User: The target is a (2Fe-2S) ferredoxin domain-containing protein from Spirochaetia.

Target sequence: MDDKLIVELCLGSSCFARGNAQTLGALESFITEGGYTDQVELVGHLCLGSCAKGPNIRIGEVTYHGLDTQSVLDLVRQALVDQEGS

Starting minibinder: NPPPRRMIIERIRRGDELTIIIEFDDGVVETVRLDLKRPGDRRTVNHDGREYIFIVVSKNLLEVIFIYPDGSTEAIILPIQERGRTTIVYN

Here is the predicted structure of the unmutated complex.
């Protein structure tokens, strides 16, 4: 199946969005260097509805708050492993 | 309620030159270039009643300001790296 993992980030220019810019850059590099361009779609939003709780990211159907960059990469890595094992 | 708009913003860095390729959801493509040695360097794109301002914050960060037809504004921050491509959902 050609289902893509959708990773969505809040990118508004609040103080939390600057952290998500760093995370987005790491995700873009991870996808390019790992050859995942056909398996992952990165989507930036102006607001995902919970900006007050820190950087918001949605990976697949699960929304996370306040994750650092490495935690996000680990979650995406695991989601891709799970997708490959199907 | 109209559906949210989508655009694809691709950033390609070659040394201190940043090329930004914007694909709007109607298929129109715009290209602008910014000088990463000049914080505050900016370019403006107008499309479908909206103004989009691309501003160098630093060698690593780009700001994009959306100016809507009613005069309201929103802004995002995007990373600058060798190559990045991200879909942006906005109003």
């Amino acid at each position: 199946m050609d289902d893509k993992l959708i990773v969505e980030l809040c990118l508004g220019s609040s103080c939390f969005a600057r952290g998500n810019a760093q995370t987005l850059g790491a995700l873009e590099s991870f996808i390019t260097e790992g050859g995942y361009t056909d398996q992952v779609e990165l989507v930036g939003h102006l607001c995902l509805g919970s900006c007050a709780k820190g950087p918001n990211i949605r990976i697949g159907e699960v929304t996370y708050h306040g994750l650092d960059t490495q935690s996000v990469l680990d979650l995406v890595r695991q989601a891709l492993v799970d997708q490959e094992g199907s | 309620n109209p559906p949210p708009r989508r655009m694809i913003i691709e950033r390609i860095r070659r040394g201190d030159e940043l090329t930004i390729i914007i694909e709007f959801d109607d298929g129109v493509v715009e290209t602008v270039r910014l000088d990463l040695k000049r914080p505050g360097d900016r370019r403006t794109v107008n499309h479908d009643g909206r103004e989009y301002i691309f501003i160098v914050v630093s060698k690593n960060l780009l700001e994009v300001i959306f100016i809507y037809p009613d005069g309201s504004t929103e802004a995002i921050i995007l990373p600058i790296q060798e190559r990045g491509r991200t879909t942006i959902v906005y109003n």

Expert: All structures and binding outcomes here are computational estimates, and none has been measured.

User: Would I65V in the binder be a gain or a loss for binding?

Expert: A predicted gain, so this variant becomes the working design. Neither isoleucine nor the smaller valine makes lasting contact with the target from this spot on the sixth strand, so the contacts don't explain it.

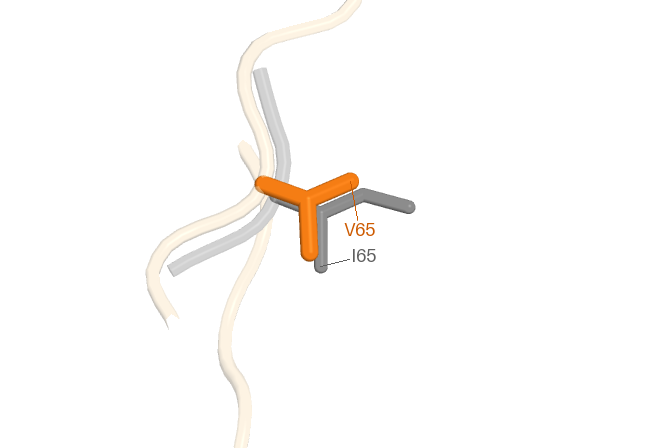
I65V, with the old side chain gray and the new one orange; target residues are blue in close-ups, but none is near enough to appear here. These views use one predicted model apiece and draw its polar contacts as dashes; a bond that most other predictions lack is treated as absent in the text.

User: Is P79Y worth pursuing?

Expert: No, it is predicted to bind far worse. Pro79, on the binder's seventh strand, rests against Ala21, Leu24 and Gly25 of a target helix. With tyrosine, no reliable bound arrangement emerges. A large ring probably cannot fit so close to the helix.

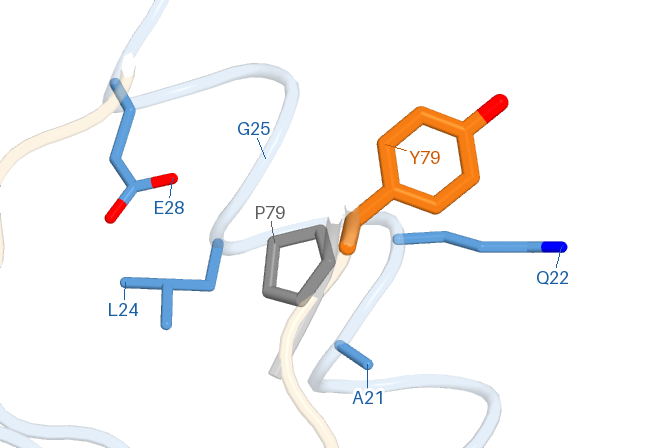
P79Y beside target Ala21, Leu24 and Gly25.

User: With E63K, would the complex be more or less stable?

Expert: Less stable, as modelled. Glu63, on the binder's sixth strand, grazes target Ser13. Lysine loses that touch, and binder Ile77 also stops packing against Ser13. The negative charge may matter here.

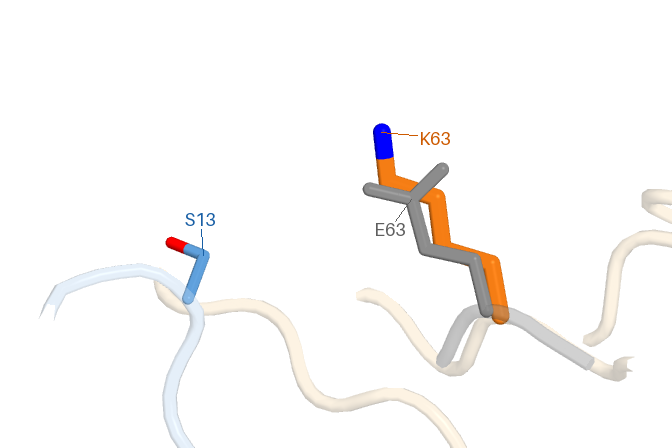
E63K near target Ser13.

User: Does binding get worse or better with F66Y?

Expert: Worse, by prediction. Both rings pack against target Leu46 from the sixth strand. The added hydroxyl may be poorly suited to this hydrophobic contact.

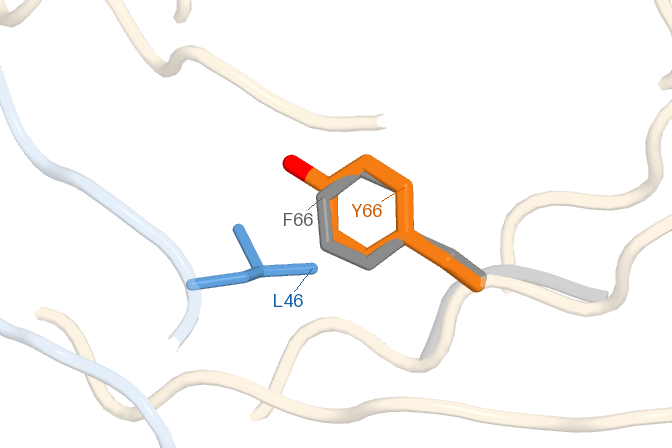
F66Y against target Leu46.

User: Does T86V tend to improve or spoil binding?

Expert: It is expected to improve it, and it joins I65V in the working design. Thr86, on the binder's eighth strand, packs against target Leu24, Leu42 and Val43 and hydrogen-bonds to Glu28. Valine gives up that bond but keeps the packing, and its methyl plausibly suits these nonpolar neighbors better than a hydroxyl. Binder Gln81 also trades a hydrogen bond with target Glu28 for one with Ser29, and binder Ile88 settles against target Gly44.

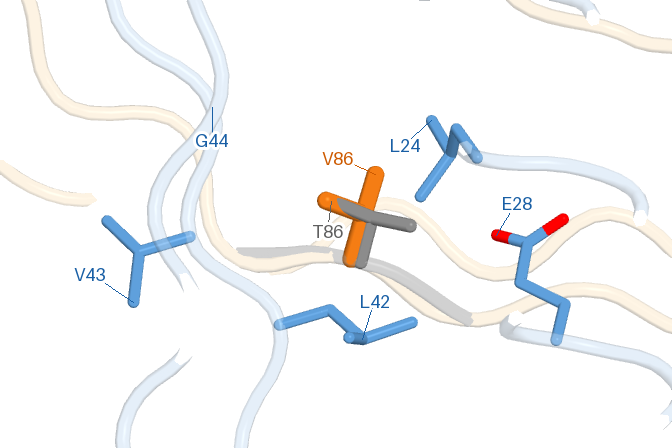
T86V among target Leu24, Glu28, Leu42 and Val43.

User: How does R85N change binding?

Expert: It sharply erodes predicted binding. The eighth strand keeps its backbone hydrogen bond from this position to target Glu28, and binder Gln81 even regains its bond to that glutamate. The contacts don't account for the drop, though removing a positive charge near Glu28 could contribute.

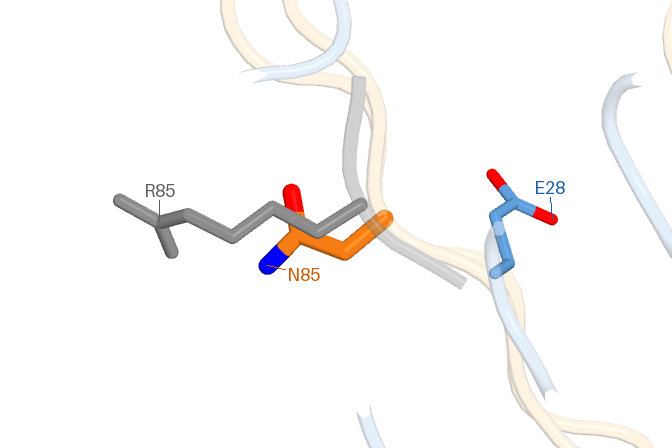
R85N beside target Glu28.

User: Would A75V be a gain or a loss?

Expert: Neither, in the predictions, so alanine stays. This seventh-strand position bonds to target Ser13 backbone to backbone, which either residue can do. Binder Ile77 loses its backbone bond to target Leu11 at no evident cost.

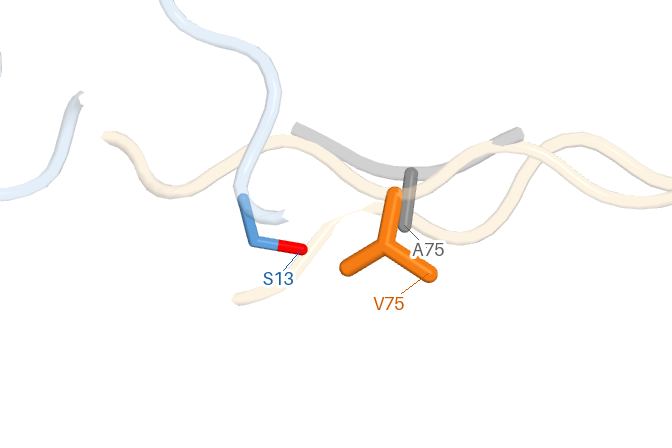
A75V beside target Ser13.

User: Is I77A worth pursuing?

Expert: Not for binding, which is computed to be about the same. Alanine keeps the seventh strand's backbone bond to target Leu11 but loses isoleucine's packing on Ser13, suggesting that this packing adds little.

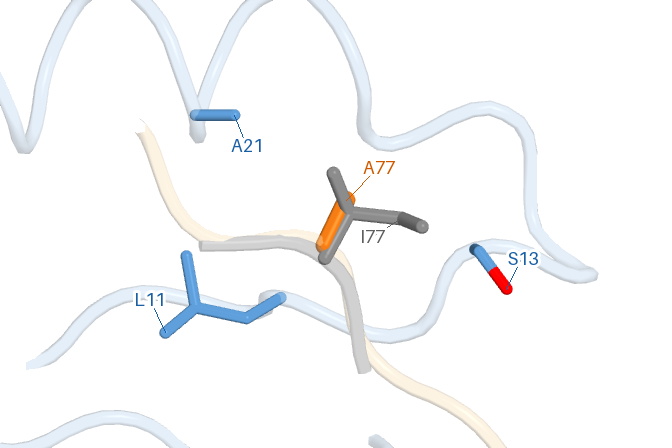
I77A near target Leu11, Ser13 and Ala21.

User: Would R11M make the complex more or less stable?

Expert: Much less stable, by prediction. Arg11, on the binder's first strand, forms a salt bridge with target Glu28, whereas neutral methionine holds no contact. Binder Ile77 picks up packing on target Ala17 and Ala21, but that apparently cannot replace the charge pair.

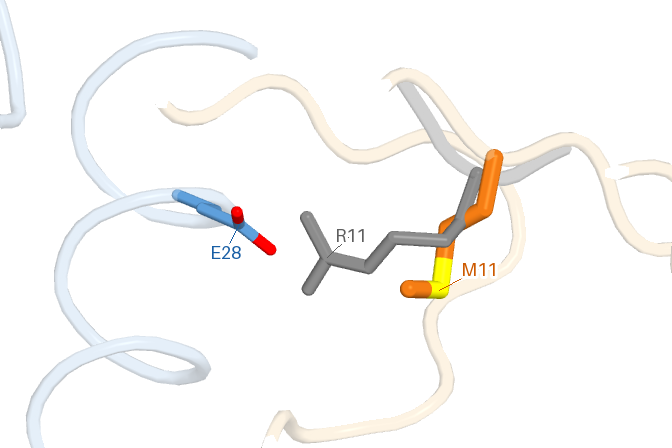
R11M near target Glu28.

User: Is binding worse or better with R83Q?

Expert: Most likely neither, the predictions say, and arginine stays. Binder Arg83, on the eighth strand, only brushes target Glu28, while glutamine brushes Glu28 and Thr32. Being near Glu28 does not seem enough to make an arginine important.

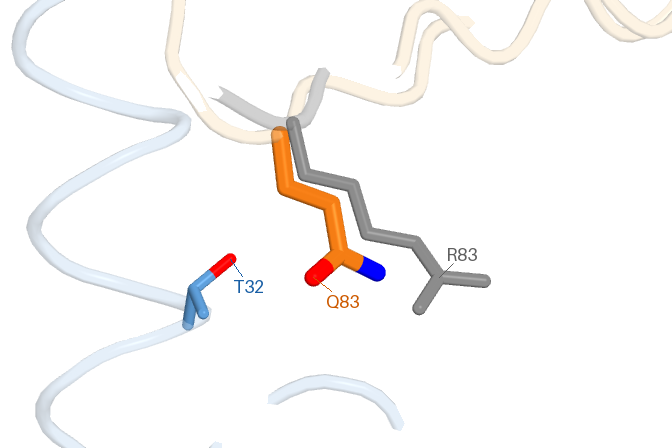
R83Q near target Thr32.

User: Does E63Q improve or spoil binding?

Expert: It is predicted to spoil it. In the current working design Glu63 has no persistent target contact, and glutamine makes none either. Binder Ile77 gains packing on target Ala21 but loses its backbone bond to Leu11. Both replacements for Glu63 remove its negative charge and alter the contacts of Ile77, so its role may be indirect.

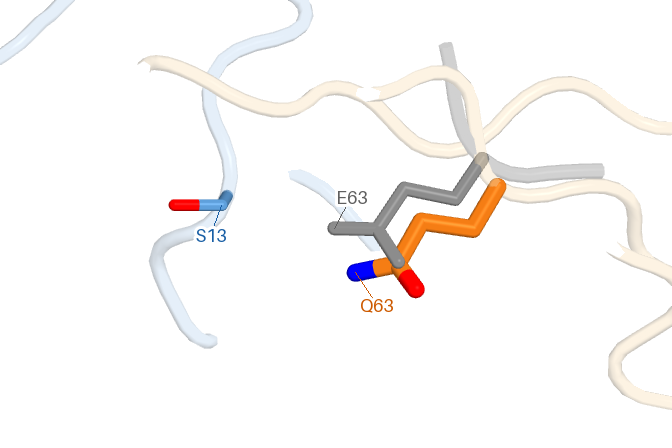
E63Q near target Ser13.

User: What does I77V do to binding?

Expert: It leaves modelled binding about as is, and is not kept. Valine, branched like isoleucine but a carbon shorter, preserves both the backbone bond to target Leu11 and the packing on Ser13.

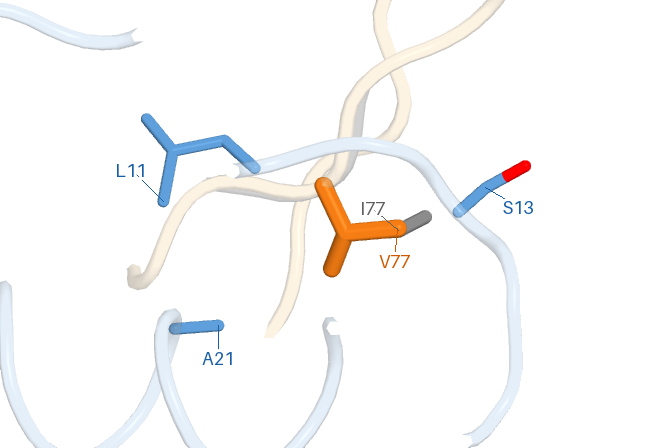
I77V near target Leu11, Ser13 and Ala21.

User: Would V86Y be a gain or a loss?

Expert: A large predicted loss. Binder Val86 nestles against target Leu24, Leu42 and Val43, while the tyrosine variant cannot be placed on the target with any certainty. A site that accepts threonine and valine is probably too tight for an aromatic ring.

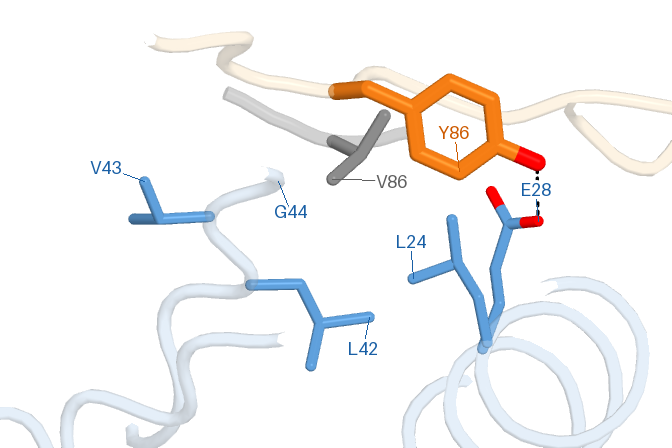
V86Y among target Leu24, Glu28, Leu42 and Val43.

User: Is R6K worth pursuing?

Expert: Not for binding, which is expected to stay about level. Arg6, on the binder's first strand, forms a salt bridge with target Glu41 in the starting design but only skims Glu41 and Val43 in the working one. Lysine loses even that, while binder Ala75 gains a backbone hydrogen bond to target Ser13. The arginine's contact looks dispensable.

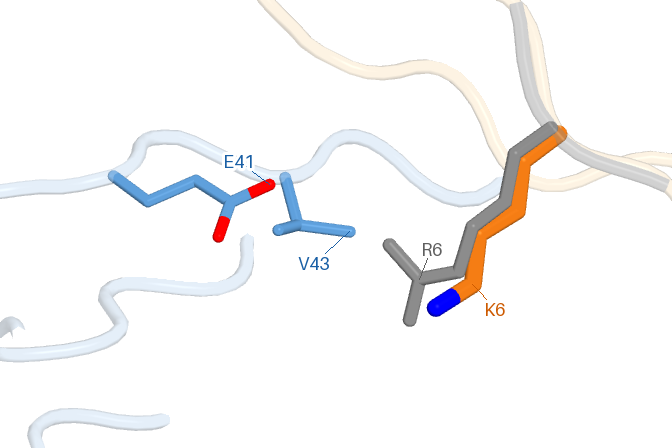
R6K near target Glu41 and Val43.

User: With N91I, would the complex be more or less stable?

Expert: Far less stable, as computed. Asn91, the binder's last residue, has no sustained target contact, and isoleucine merely grazes target Leu48. These contacts leave so large a drop unexplained.

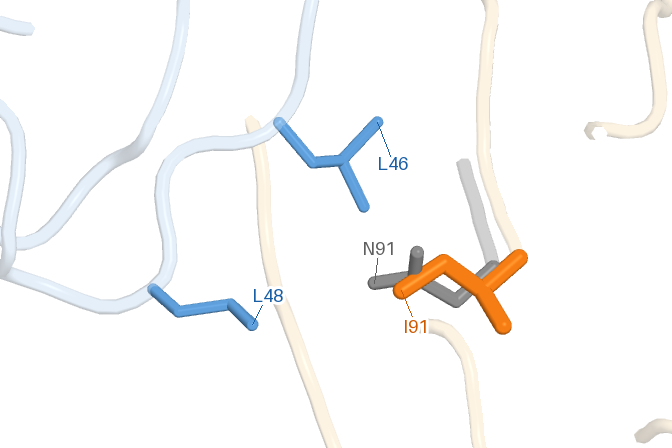
N91I near target Leu46 and Leu48.

User: Does binding get worse or better with I77P?

Expert: Better, by prediction, and the edit joins the working design. Proline, which has no backbone NH, gives up isoleucine's backbone bond to target Leu11 and its packing on Ser13, and lies against Ala17 and Ala21 instead. Binder Val89 gains a backbone bond to target Leu46, while binder Gln81 loses its bond to the backbone of target Gly25. Since alanine and valine make little difference here, the benefit may come from the rigid ring and the way it seats the binder.

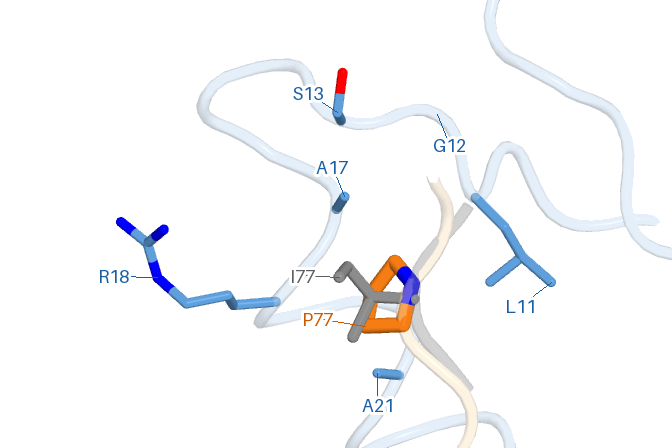
I77P near target Leu11, Ser13, Ala17 and Ala21.

User: Does P79R improve or spoil binding?

Expert: It is expected to spoil it, so proline stays. Arginine packs against target Gln22 in place of proline's contacts with Ala21, Leu24 and Gly25. Binder Gln81 recovers its bond to Gly25, but binder Ile88 comes off target Gly44. As with tyrosine, a long side chain seems unable to reproduce proline's close fit.

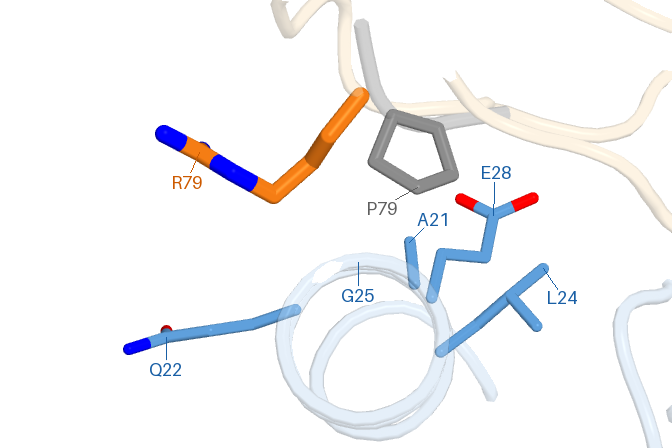
P79R beside target Ala21, Gln22, Leu24 and Gly25.

User: Which design is best overall?

Expert: The one carrying I65V+T86V+I77P. It is predicted to bind far better than the starting design, with a confidently modelled interface.

Final sequence: NPPPRRMIIERIRRGDELTIIIEFDDGVVETVRLDLKRPGDRRTVNHDGREYIFIVVSKNLLEVVFIYPDGSTEAIPLPIQERGRVTIVYN

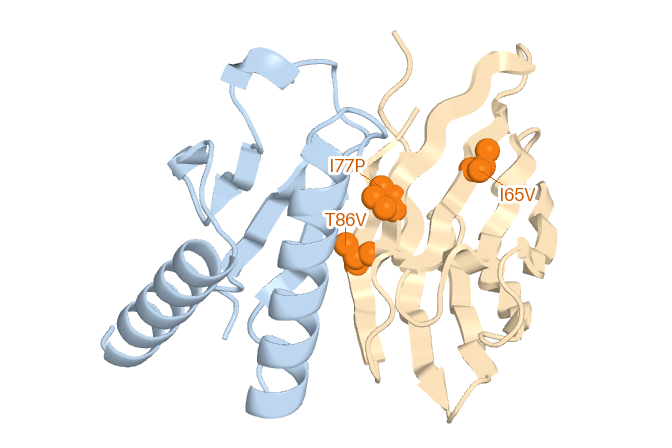
The whole final complex, with the target pale blue, the binder pale orange and the side chains that differ from the start as orange spheres.

User: What does this target want from a binder?

Expert: The predictions favor backbone pairing backed by compact, nonpolar side chains. Binder Thr87 and Val89 pair with the target's backbone at Leu42, Gly44 and Leu46, and binder Ala75 with target Ser13. Binder Pro77 and Pro79 lie against the target helical surface formed by Ala17, Ala21, Leu24 and Gly25, while binder Val86 meets target Leu24, Leu42 and Val43. Target Leu46 is covered by binder Phe66, Glu74, Ile76 and Tyr90.

They also favor a positive partner for target Glu28, supplied by binder Arg11, and keeping binder Arg85, Glu63, Val65 and Asn91, for less clear reasons. Binder positions 6, 75 and 83 tolerate the replacements tried. The changes they disfavor include bulky side chains at 79 or 86, a hydroxyl on Phe66, and loss of the charge at 11, 63 or 85.